The binder covered a surface of the target made of neighbouring β-strands and the loops beside them, including a stretch near the C-terminus. The target was an ATP synthase F1 complex delta/epsilon subunit N-terminal domain-containing protein from the Microgenomates group, and the binder was a 121-residue nanobody.

Target sequence: MDTLQVRIVSPKGEVFKGEATAVSSRNSVGNFDILPQHANFVTLVRSEKIVVRLISGKAVEFKYDLAIVHAGLGKVDIYTDVPEEMTAK

Starting nanobody: QVQLVESGGGLVQAGGSLRLSCAASGYTSSIWMVGWFRQAPGKEREGVAAMLIPGDVSLYADSVKGRFTISRDKGKNTVYLQMDSLKPEDTATYYCAARDSSYRTSKFDQWGQGTQVTVSS

Predicted starting complex, target first:
């Protein structure tokens, strides 16, 4: 079973690290799912749940005012505390 | 506390290129994000490009994607904005800003003085 290495990092340190089968959330375009065979992908997530489905089948949820989700090479790195000034049009 | 100094602005013809530099000094090991912003007279300041320092993740405004590239030199504590295929619409004062992880706010709290970029047609 292909998996994702998920990491959530804040300015103060690592909040979460785990192996998952999917990461799901919502950006300005709509809902998205990140699966192990995904292409490179960077997006902003604003005040929406980020759902990490662990390999156990359990889902854990995170929510941040603004976060960057960076997916690539079987990894999903999520960076919190992104300044509001970076909401580009 | 971090100090930021921009350089590399100037006058260039449309289609030309410039590279802006943002040199950081002081306690730079806690920088979370560096952003480039610009402001033209009579307009609101807008984000242009940014780099998340952990992981070197780059973001761009749609208006500059494919033309501008943000990068950094870890050894010099310097972030660059390579601006190619410049248009008169890119004329603005360009500012470098940083989000320091030691501050509790999630805003850009450290700003440079700005550097002028003028693109003639």
């Amino acid at each position: 079973m292909d998996t994702l290495q998920v990491r959530i990092v804040s300015p103060k340190g690592e909040v979460f690290k785990g192996e998952a089968t999917a990461v799901s959330s919502r950006n300005s375009v709509g809902n998205f799912d990140i699966l192990p065979q995904h292409a490179n992908f960077v997006t902003l997530v604003r005040s929406e749940k980020i759902v990490v489905r662990l390999i156990s089948g359990k889902a854990v949820e995170f929510k941040y005012d603004l976060a960057i989700v960076h997916a690539g090479l079987g990894k999903v790195d999520i960076y919190t505390d992104v300044p509001e000034e970076m909401t580009a049009k | 506390q971090v100090q930021l100094v921009e350089s590399g602005g100037g006058l260039v013809q449309a289609g030309g290129s410039l590279r802006l530099s943002c040199a950081a000094s002081g306690y730079t090991s806690s920088i979370w994000m560096v952003g480039w912003f610009r402001q033209a007279p009579g307009k609101e300041r807008e984000g242009v490009a940014a780099m998340l320092i952990p992981g070197d993740v780059s973001l761009y405004a749609d208006s500059v994607k494919g033309r501008f590239t943000i990068s950094r030199d870890k050894g010099k504590n310097t972030v660059y904005l390579q601006m190619d295929s410049l248009k008169p619409e890119d004329t603005a004062t360009y500012y470098c800003a940083a989000r320091d992880s030691s501050y509790r706010t999630s805003k850009f709290d450290q700003w440079g003085q700005g550097t002028q970029v003028t693109v003639s047609s």

Numbering runs sequentially along each chain and follows no antibody scheme. All structures and binding outcomes were computed, and none was measured. Each step edited the nanobody that was best at the time, called the reference.

## Step 1: W32S

With W32S, the binder was predicted to rank far below the reference. In CDR1, W32 had rested against target V9, S10, P11 and Y79 and hydrogen-bonded to the backbone of T80. Serine gave no reliable bound model, probably because it was too small to cover that patch.

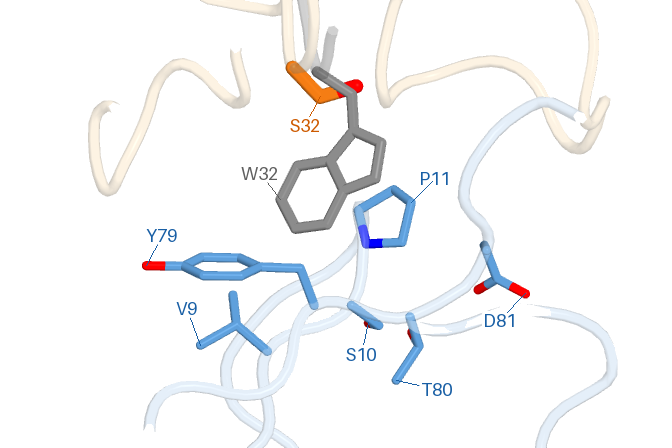
W32S beside target V9, S10, P11 and Y79 to D81, with the old side chain gray, the new one orange and target residues blue, as in all close-ups. In every panel, a dashed line is a polar contact in that particular model; the description keeps to bonds found in a majority of the models.

## Step 2: S101Y

There was reason to expect that S101Y made binding stronger. Both side chains at this CDR3 position touched target P11, but a ring can offer proline a broader face, which may have helped. Binder W32 gained packing on target D81 and a hydrogen bond to its backbone, while binder S106 lost D81 and F37 lost target M86. This variant became the reference.

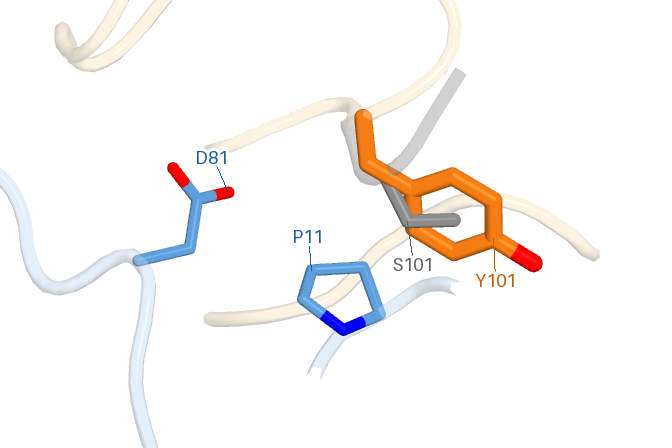
S101Y with target P11 and D81.

## Step 3: A50S/L52G/V57S

The A50S/L52G/V57S variant's predicted affinity was much lower than the reference's. In CDR2, A50 had touched target M86, L52 had lain on I68 and Y79, and V57 on V42, H70 and Y79. No convincing complex emerged. Stripping nonpolar surface from opposite a largely hydrophobic patch was the likely cause, though no single edit could be blamed.

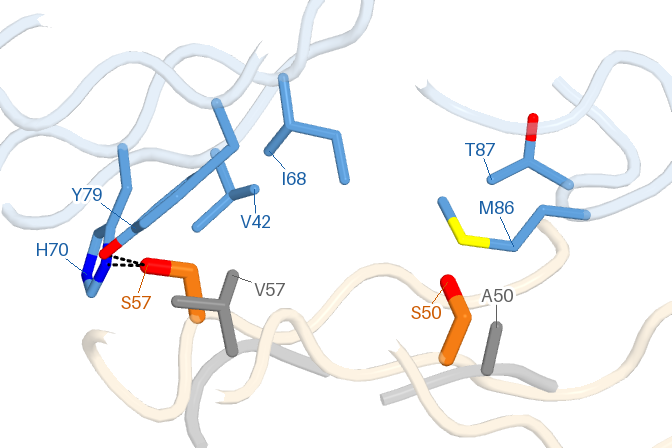
V57S and A50S with target V42, I68, H70, Y79, M86 and T87.

## Step 4: R104W

R104W likely placed the binder below the reference in predicted binding. Neither arginine nor tryptophan at this CDR3 position kept a steady hold on the target, so the contacts did not explain the loss.

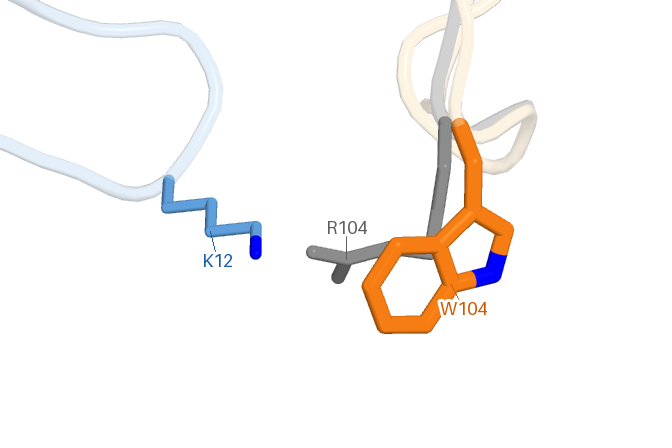
R104W with target K12.

## Step 5: L52Y

L52Y was expected to make binding much weaker. Tyrosine reached target I68 and Y79 as leucine had, and the backbone of binder F108 gained a hydrogen bond to E85. However, binder W32 lost Y79 and M33 lost M86, suggesting that the bulkier ring unsettled the packing of CDR1.

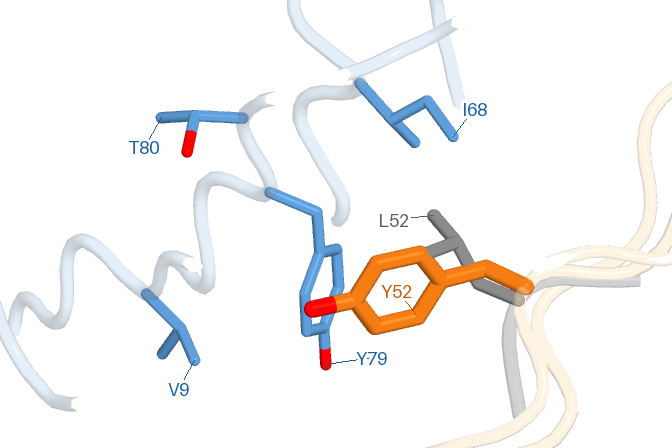
L52Y with target V9, I68, Y79 and T80.

## Step 6: Y101D

The Y101D variant's computed affinity fell far short of the reference's, and its binding mode was uncertain. Aspartate removed the ring from target P11 and brought a negative charge near target D81. Since the small, neutral serine had given a bound model, charge was a likelier culprit than size.

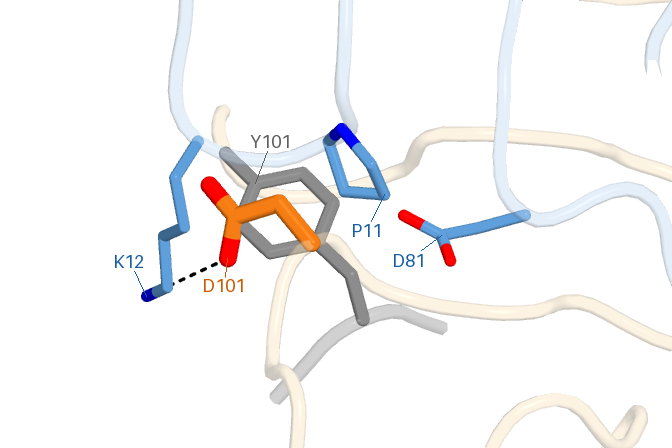
Y101D with target P11, K12 and D81.

## Step 7: W32Y

With W32Y, the binder ranked below the reference in the predictions. Tyrosine hydrogen-bonded to the backbones of target V9 and T80 and packed against S10, P11 and T80. It gave up tryptophan's packing on V9 and Y79 and its hold on D81, and binder R99 lost its salt bridge to D81. Here the smaller ring apparently lost more than it gained.

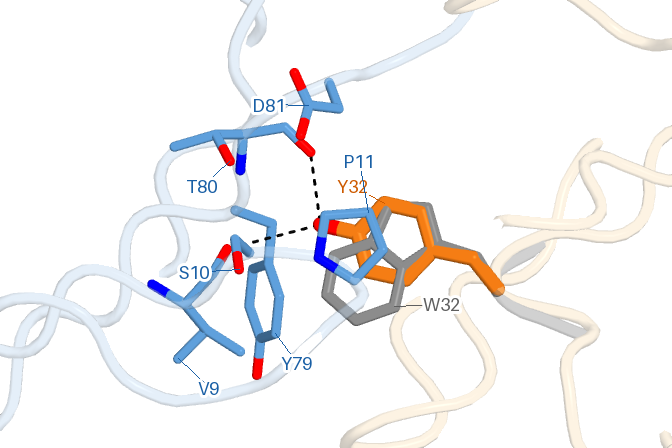
W32Y with target V9, S10, P11, Y79, T80 and D81.

## Step 8: V57M/L59I/F108Y

There was reason to expect far weaker binding from V57M/L59I/F108Y. M57 kept valine's partners. In CDR2, L59 had covered target V42, I68 and M86, whereas I59 touched L44 and M86. In CDR3, Y108 kept target P83 and E85 but lost M86. Binder L52 also left I68, and a new salt bridge from binder R45 to E85 did not compensate. Poorer hydrophobic fit was plausible, but the edits' effects could not be separated.

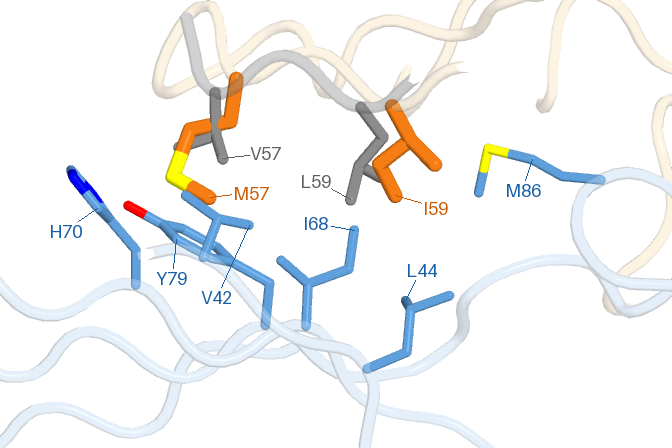
V57M and L59I with target V42, L44, I68, H70, Y79 and M86.

## Step 9: L59K/Y101F/F108Y

The L59K/Y101F/F108Y variant's modelled affinity was far lower than the reference's, with no dependable placement on the target. Lysine put a charge where leucine had met target V42, I68 and M86, a plausible penalty. The ring facing P11 also lost a hydroxyl and the one facing P83, E85 and M86 gained one, so the cause stayed open.

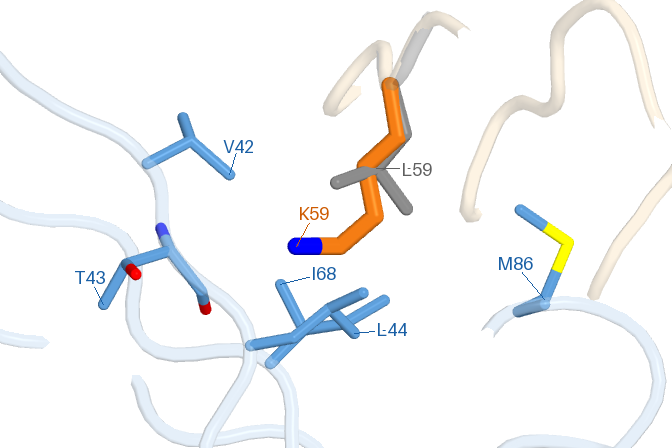
L59K with target V42, T43, L44, I68 and M86, the variant laid onto the earlier design's pose.

## Step 10: L52I/V57Y/K107H

With L52I/V57Y/K107H, the binder was predicted to sit well below the reference. I52 kept target Y79 but lost I68, and Y57 kept V42 and H70 but lost Y79. In CDR3, where K107 had only grazed the target, histidine packed on E84 and E85 and hydrogen-bonded to E85. That gain may have been outweighed by a poorer CDR2 fit.

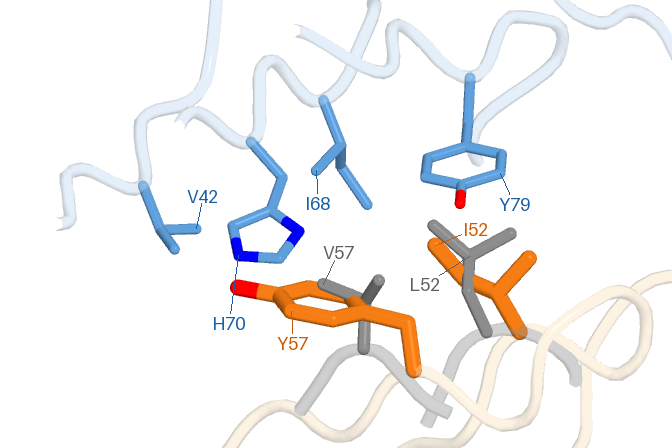
V57Y and L52I with target V42, I68, H70 and Y79.

## Step 11: L59P

L59P was expected to weaken binding greatly, and no trustworthy complex was modelled. Proline lacks leucine's reach toward target V42, I68 and M86. It also has no backbone NH and could have distorted the binder's own strand.

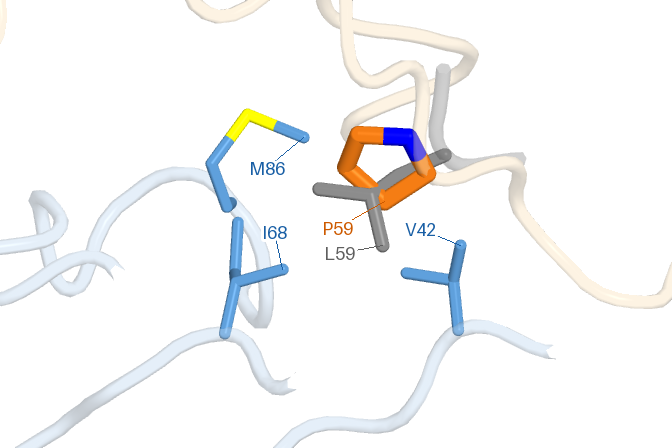
L59P with target V42, I68 and M86.

## Step 12: L59S

The L59S variant's predicted affinity was much lower than the reference's, again without a settled binding mode. Serine imposes none of proline's backbone constraints, so this pointed to the loss of leucine's nonpolar bulk against target V42, I68 and M86.

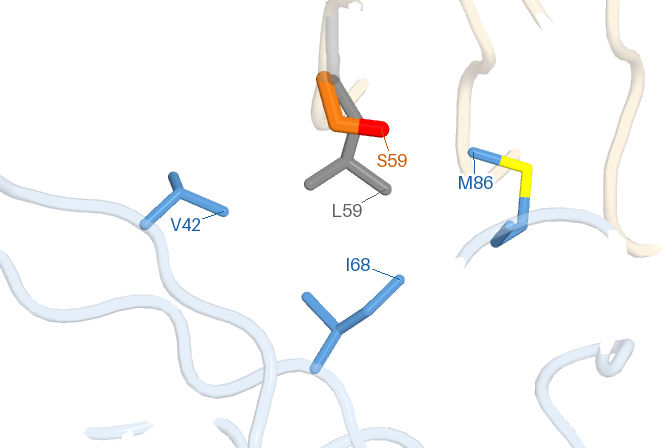
L59S with target V42, I68 and M86, the variant laid onto the earlier design's pose.

## Step 13: F108V

With F108V, the binder was predicted to rank above the reference. Phenylalanine had lain against target P83, E85 and M86, while valine made no steady contact. Binder L59 gained target T87 and Y101 gained D81. Meanwhile W32 lost its packing on D81, V57 lost Y79, and the R99 salt bridge disappeared. The smaller side chain may have let the binder settle differently, but the contacts did not clearly explain the gain. The variant became the reference.

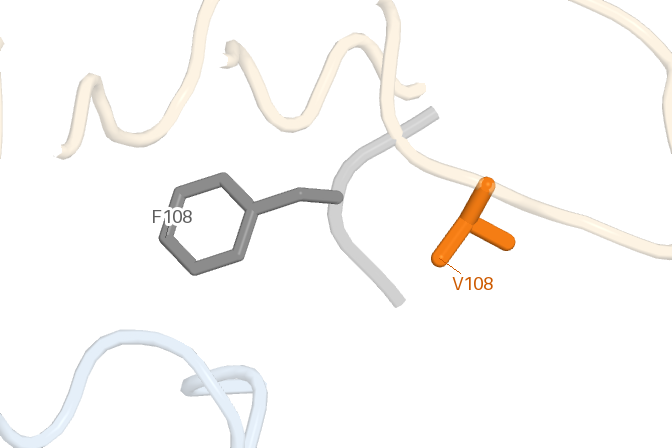
F108V with the old binder laid onto the new pose, where no target residue is close enough to be drawn.

## Step 14: L52V

There was reason to expect that L52V left binding about the same. Both residues touched target Y79. Binder V57 regained Y79, while W32 lost its hydrogen bond to the D81 backbone and M33 lost P83. A smaller aliphatic side chain seemed adequate here, and the reference kept leucine.

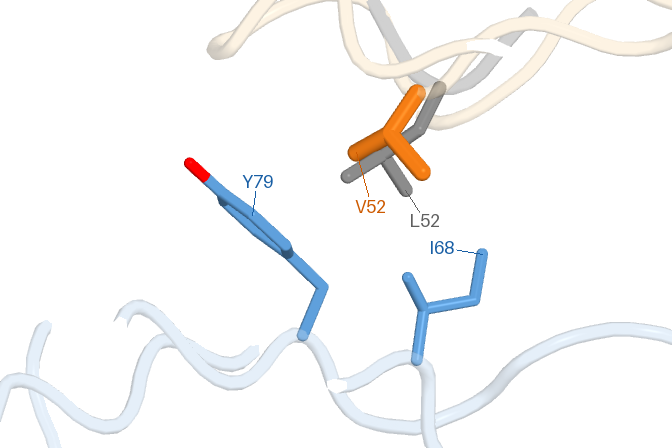
L52V with target I68 and Y79.

## Step 15: V57W

The V57W variant's computed affinity was far below the reference's. Valine had touched target V42 and H70, whereas tryptophan lay on H70 and Y79 and lost V42. The indole was probably too large to sit where valine had.

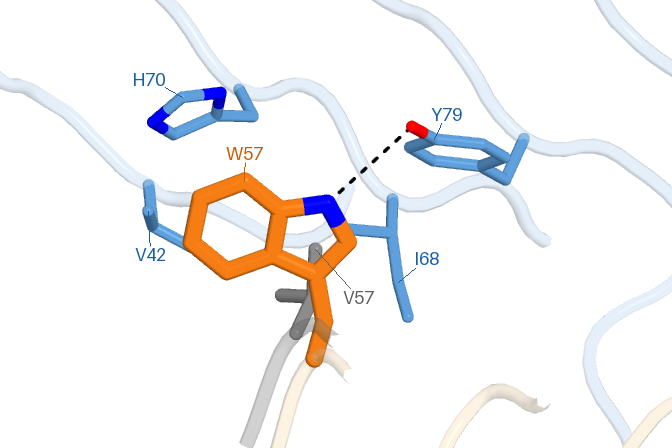
V57W with target V42, I68, H70 and Y79.

## Step 16: V57E

With V57E, the binder ranked far beneath the reference in predicted binding and found no credible position on the target. Glutamate replaced a compact hydrophobic contact with target V42 and H70, and burying its charge there was presumably costly.

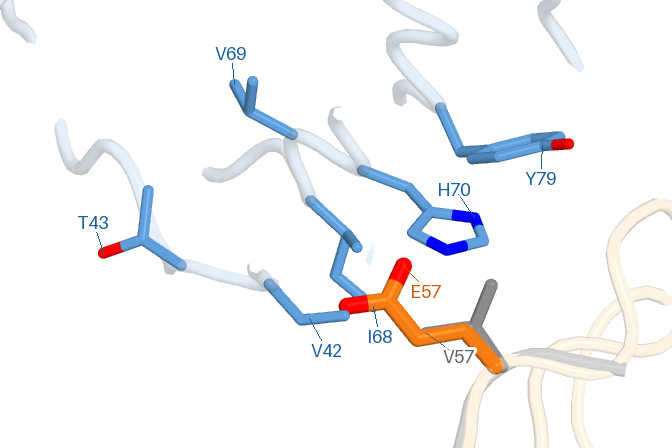
V57E with target V42, T43, I68, V69, H70 and Y79, the variant laid onto the earlier design's pose.

## Step 17: M33V

M33V was expected to make binding weaker. In CDR1, methionine had spanned target V82, P83 and M86, and the shorter valine missed V82. Binder P54 gained Y79, but A50 lost M86 and W32 lost its hydrogen bond to the D81 backbone. Methionine's flexible length seemed to suit this nonpolar loop better.

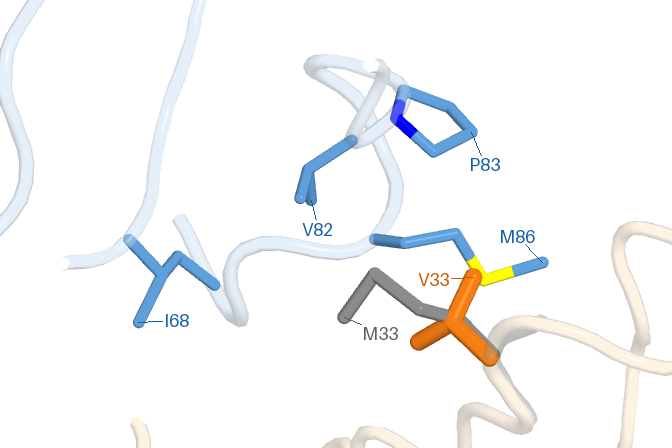
M33V with target I68, V82, P83 and M86.

## Step 18: G55A

The G55A variant's modelled affinity was lower than the reference's. Glycine in CDR2 had only brushed target Y79, and alanine packed against it. The added contact did not explain the loss, though the loop may have needed glycine's backbone freedom.

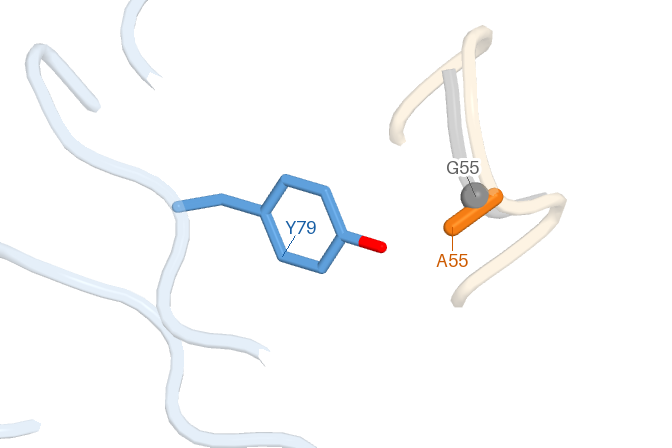
G55A with target Y79.

## Step 19: W32Y/D100T/Y101S

With W32Y/D100T/Y101S, the binder was predicted to rank above the reference. Y32 hydrogen-bonded to the backbones of target V9 and T80, where tryptophan had bonded to T80 and D81. Unlike in step 7, it kept Y79. In CDR3, T100 just reached target P11, replacing an aspartate with no steady contact. S101 stayed on P11 and traded tyrosine's hold on D81 for a backbone hydrogen bond to K12.

Binder P54 gained V9, V57 regained Y79 and R99 bonded to the D81 backbone, while M33 lost P83. Since W32Y alone had been unfavourable and this step undid S101Y, the benefit seemed to depend on context, and no one edit could be credited. All three were kept.

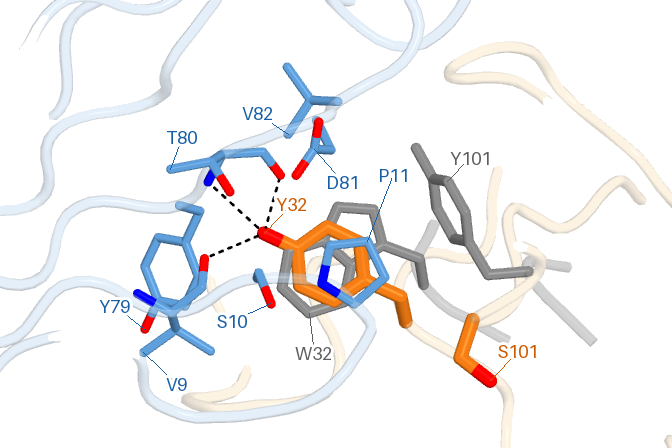
W32Y and Y101S with target V9, S10, P11 and Y79 to V82.

## The resulting design

The step 19 variant was the best overall. It differed from the start by W32Y/D100T/F108V, with position 101 back at serine, and was predicted to bind far better through a confidently modelled interface. In this model V108 did pack on target P83, E85 and M86.

Final nanobody: QVQLVESGGGLVQAGGSLRLSCAASGYTSSIYMVGWFRQAPGKEREGVAAMLIPGDVSLYADSVKGRFTISRDKGKNTVYLQMDSLKPEDTATYYCAARTSSYRTSKVDQWGQGTQVTVSS

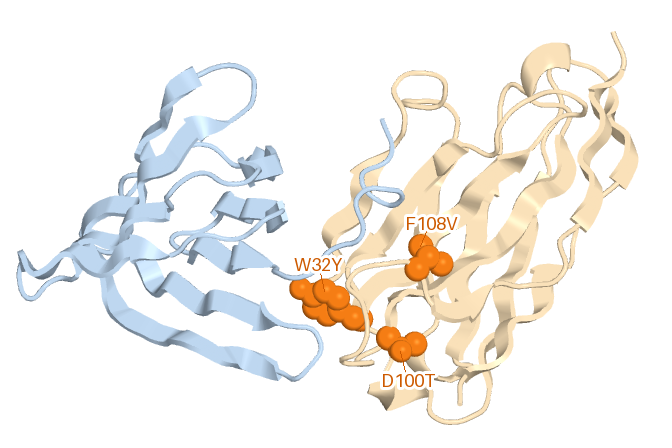
The whole final complex, with the target pale blue, the binder pale orange and side chains that differ from the start as orange spheres.

## What the predictions favored

The predictions favored an aromatic residue at binder position 32, covering target S10, P11 and Y79 and hydrogen-bonding to nearby backbone. Tryptophan did better in the direct comparison, and tyrosine prevailed only alongside CDR3 edits. Position 101, facing P11, accepted tyrosine or serine depending on context, but aspartate fared badly.

Against target V42, I68, H70 and Y79, they favored modest aliphatic side chains: leucine or valine at binder 52 and valine at 57. Leucine was preferred at 59, although its partners shifted to T87 in the final model. Along the target's V82 to M86 loop, methionine beat valine at binder 33, and valine beat phenylalanine at 108.

The edits to avoid were large rings at 52 or 57, glutamate at 57, serine at 32 or 59, and proline at 59. G55 and R104 were best left alone despite making little contact. Added contacts did not reliably improve predicted binding, and a well-fitted hydrophobic patch appeared to matter more than any salt bridge.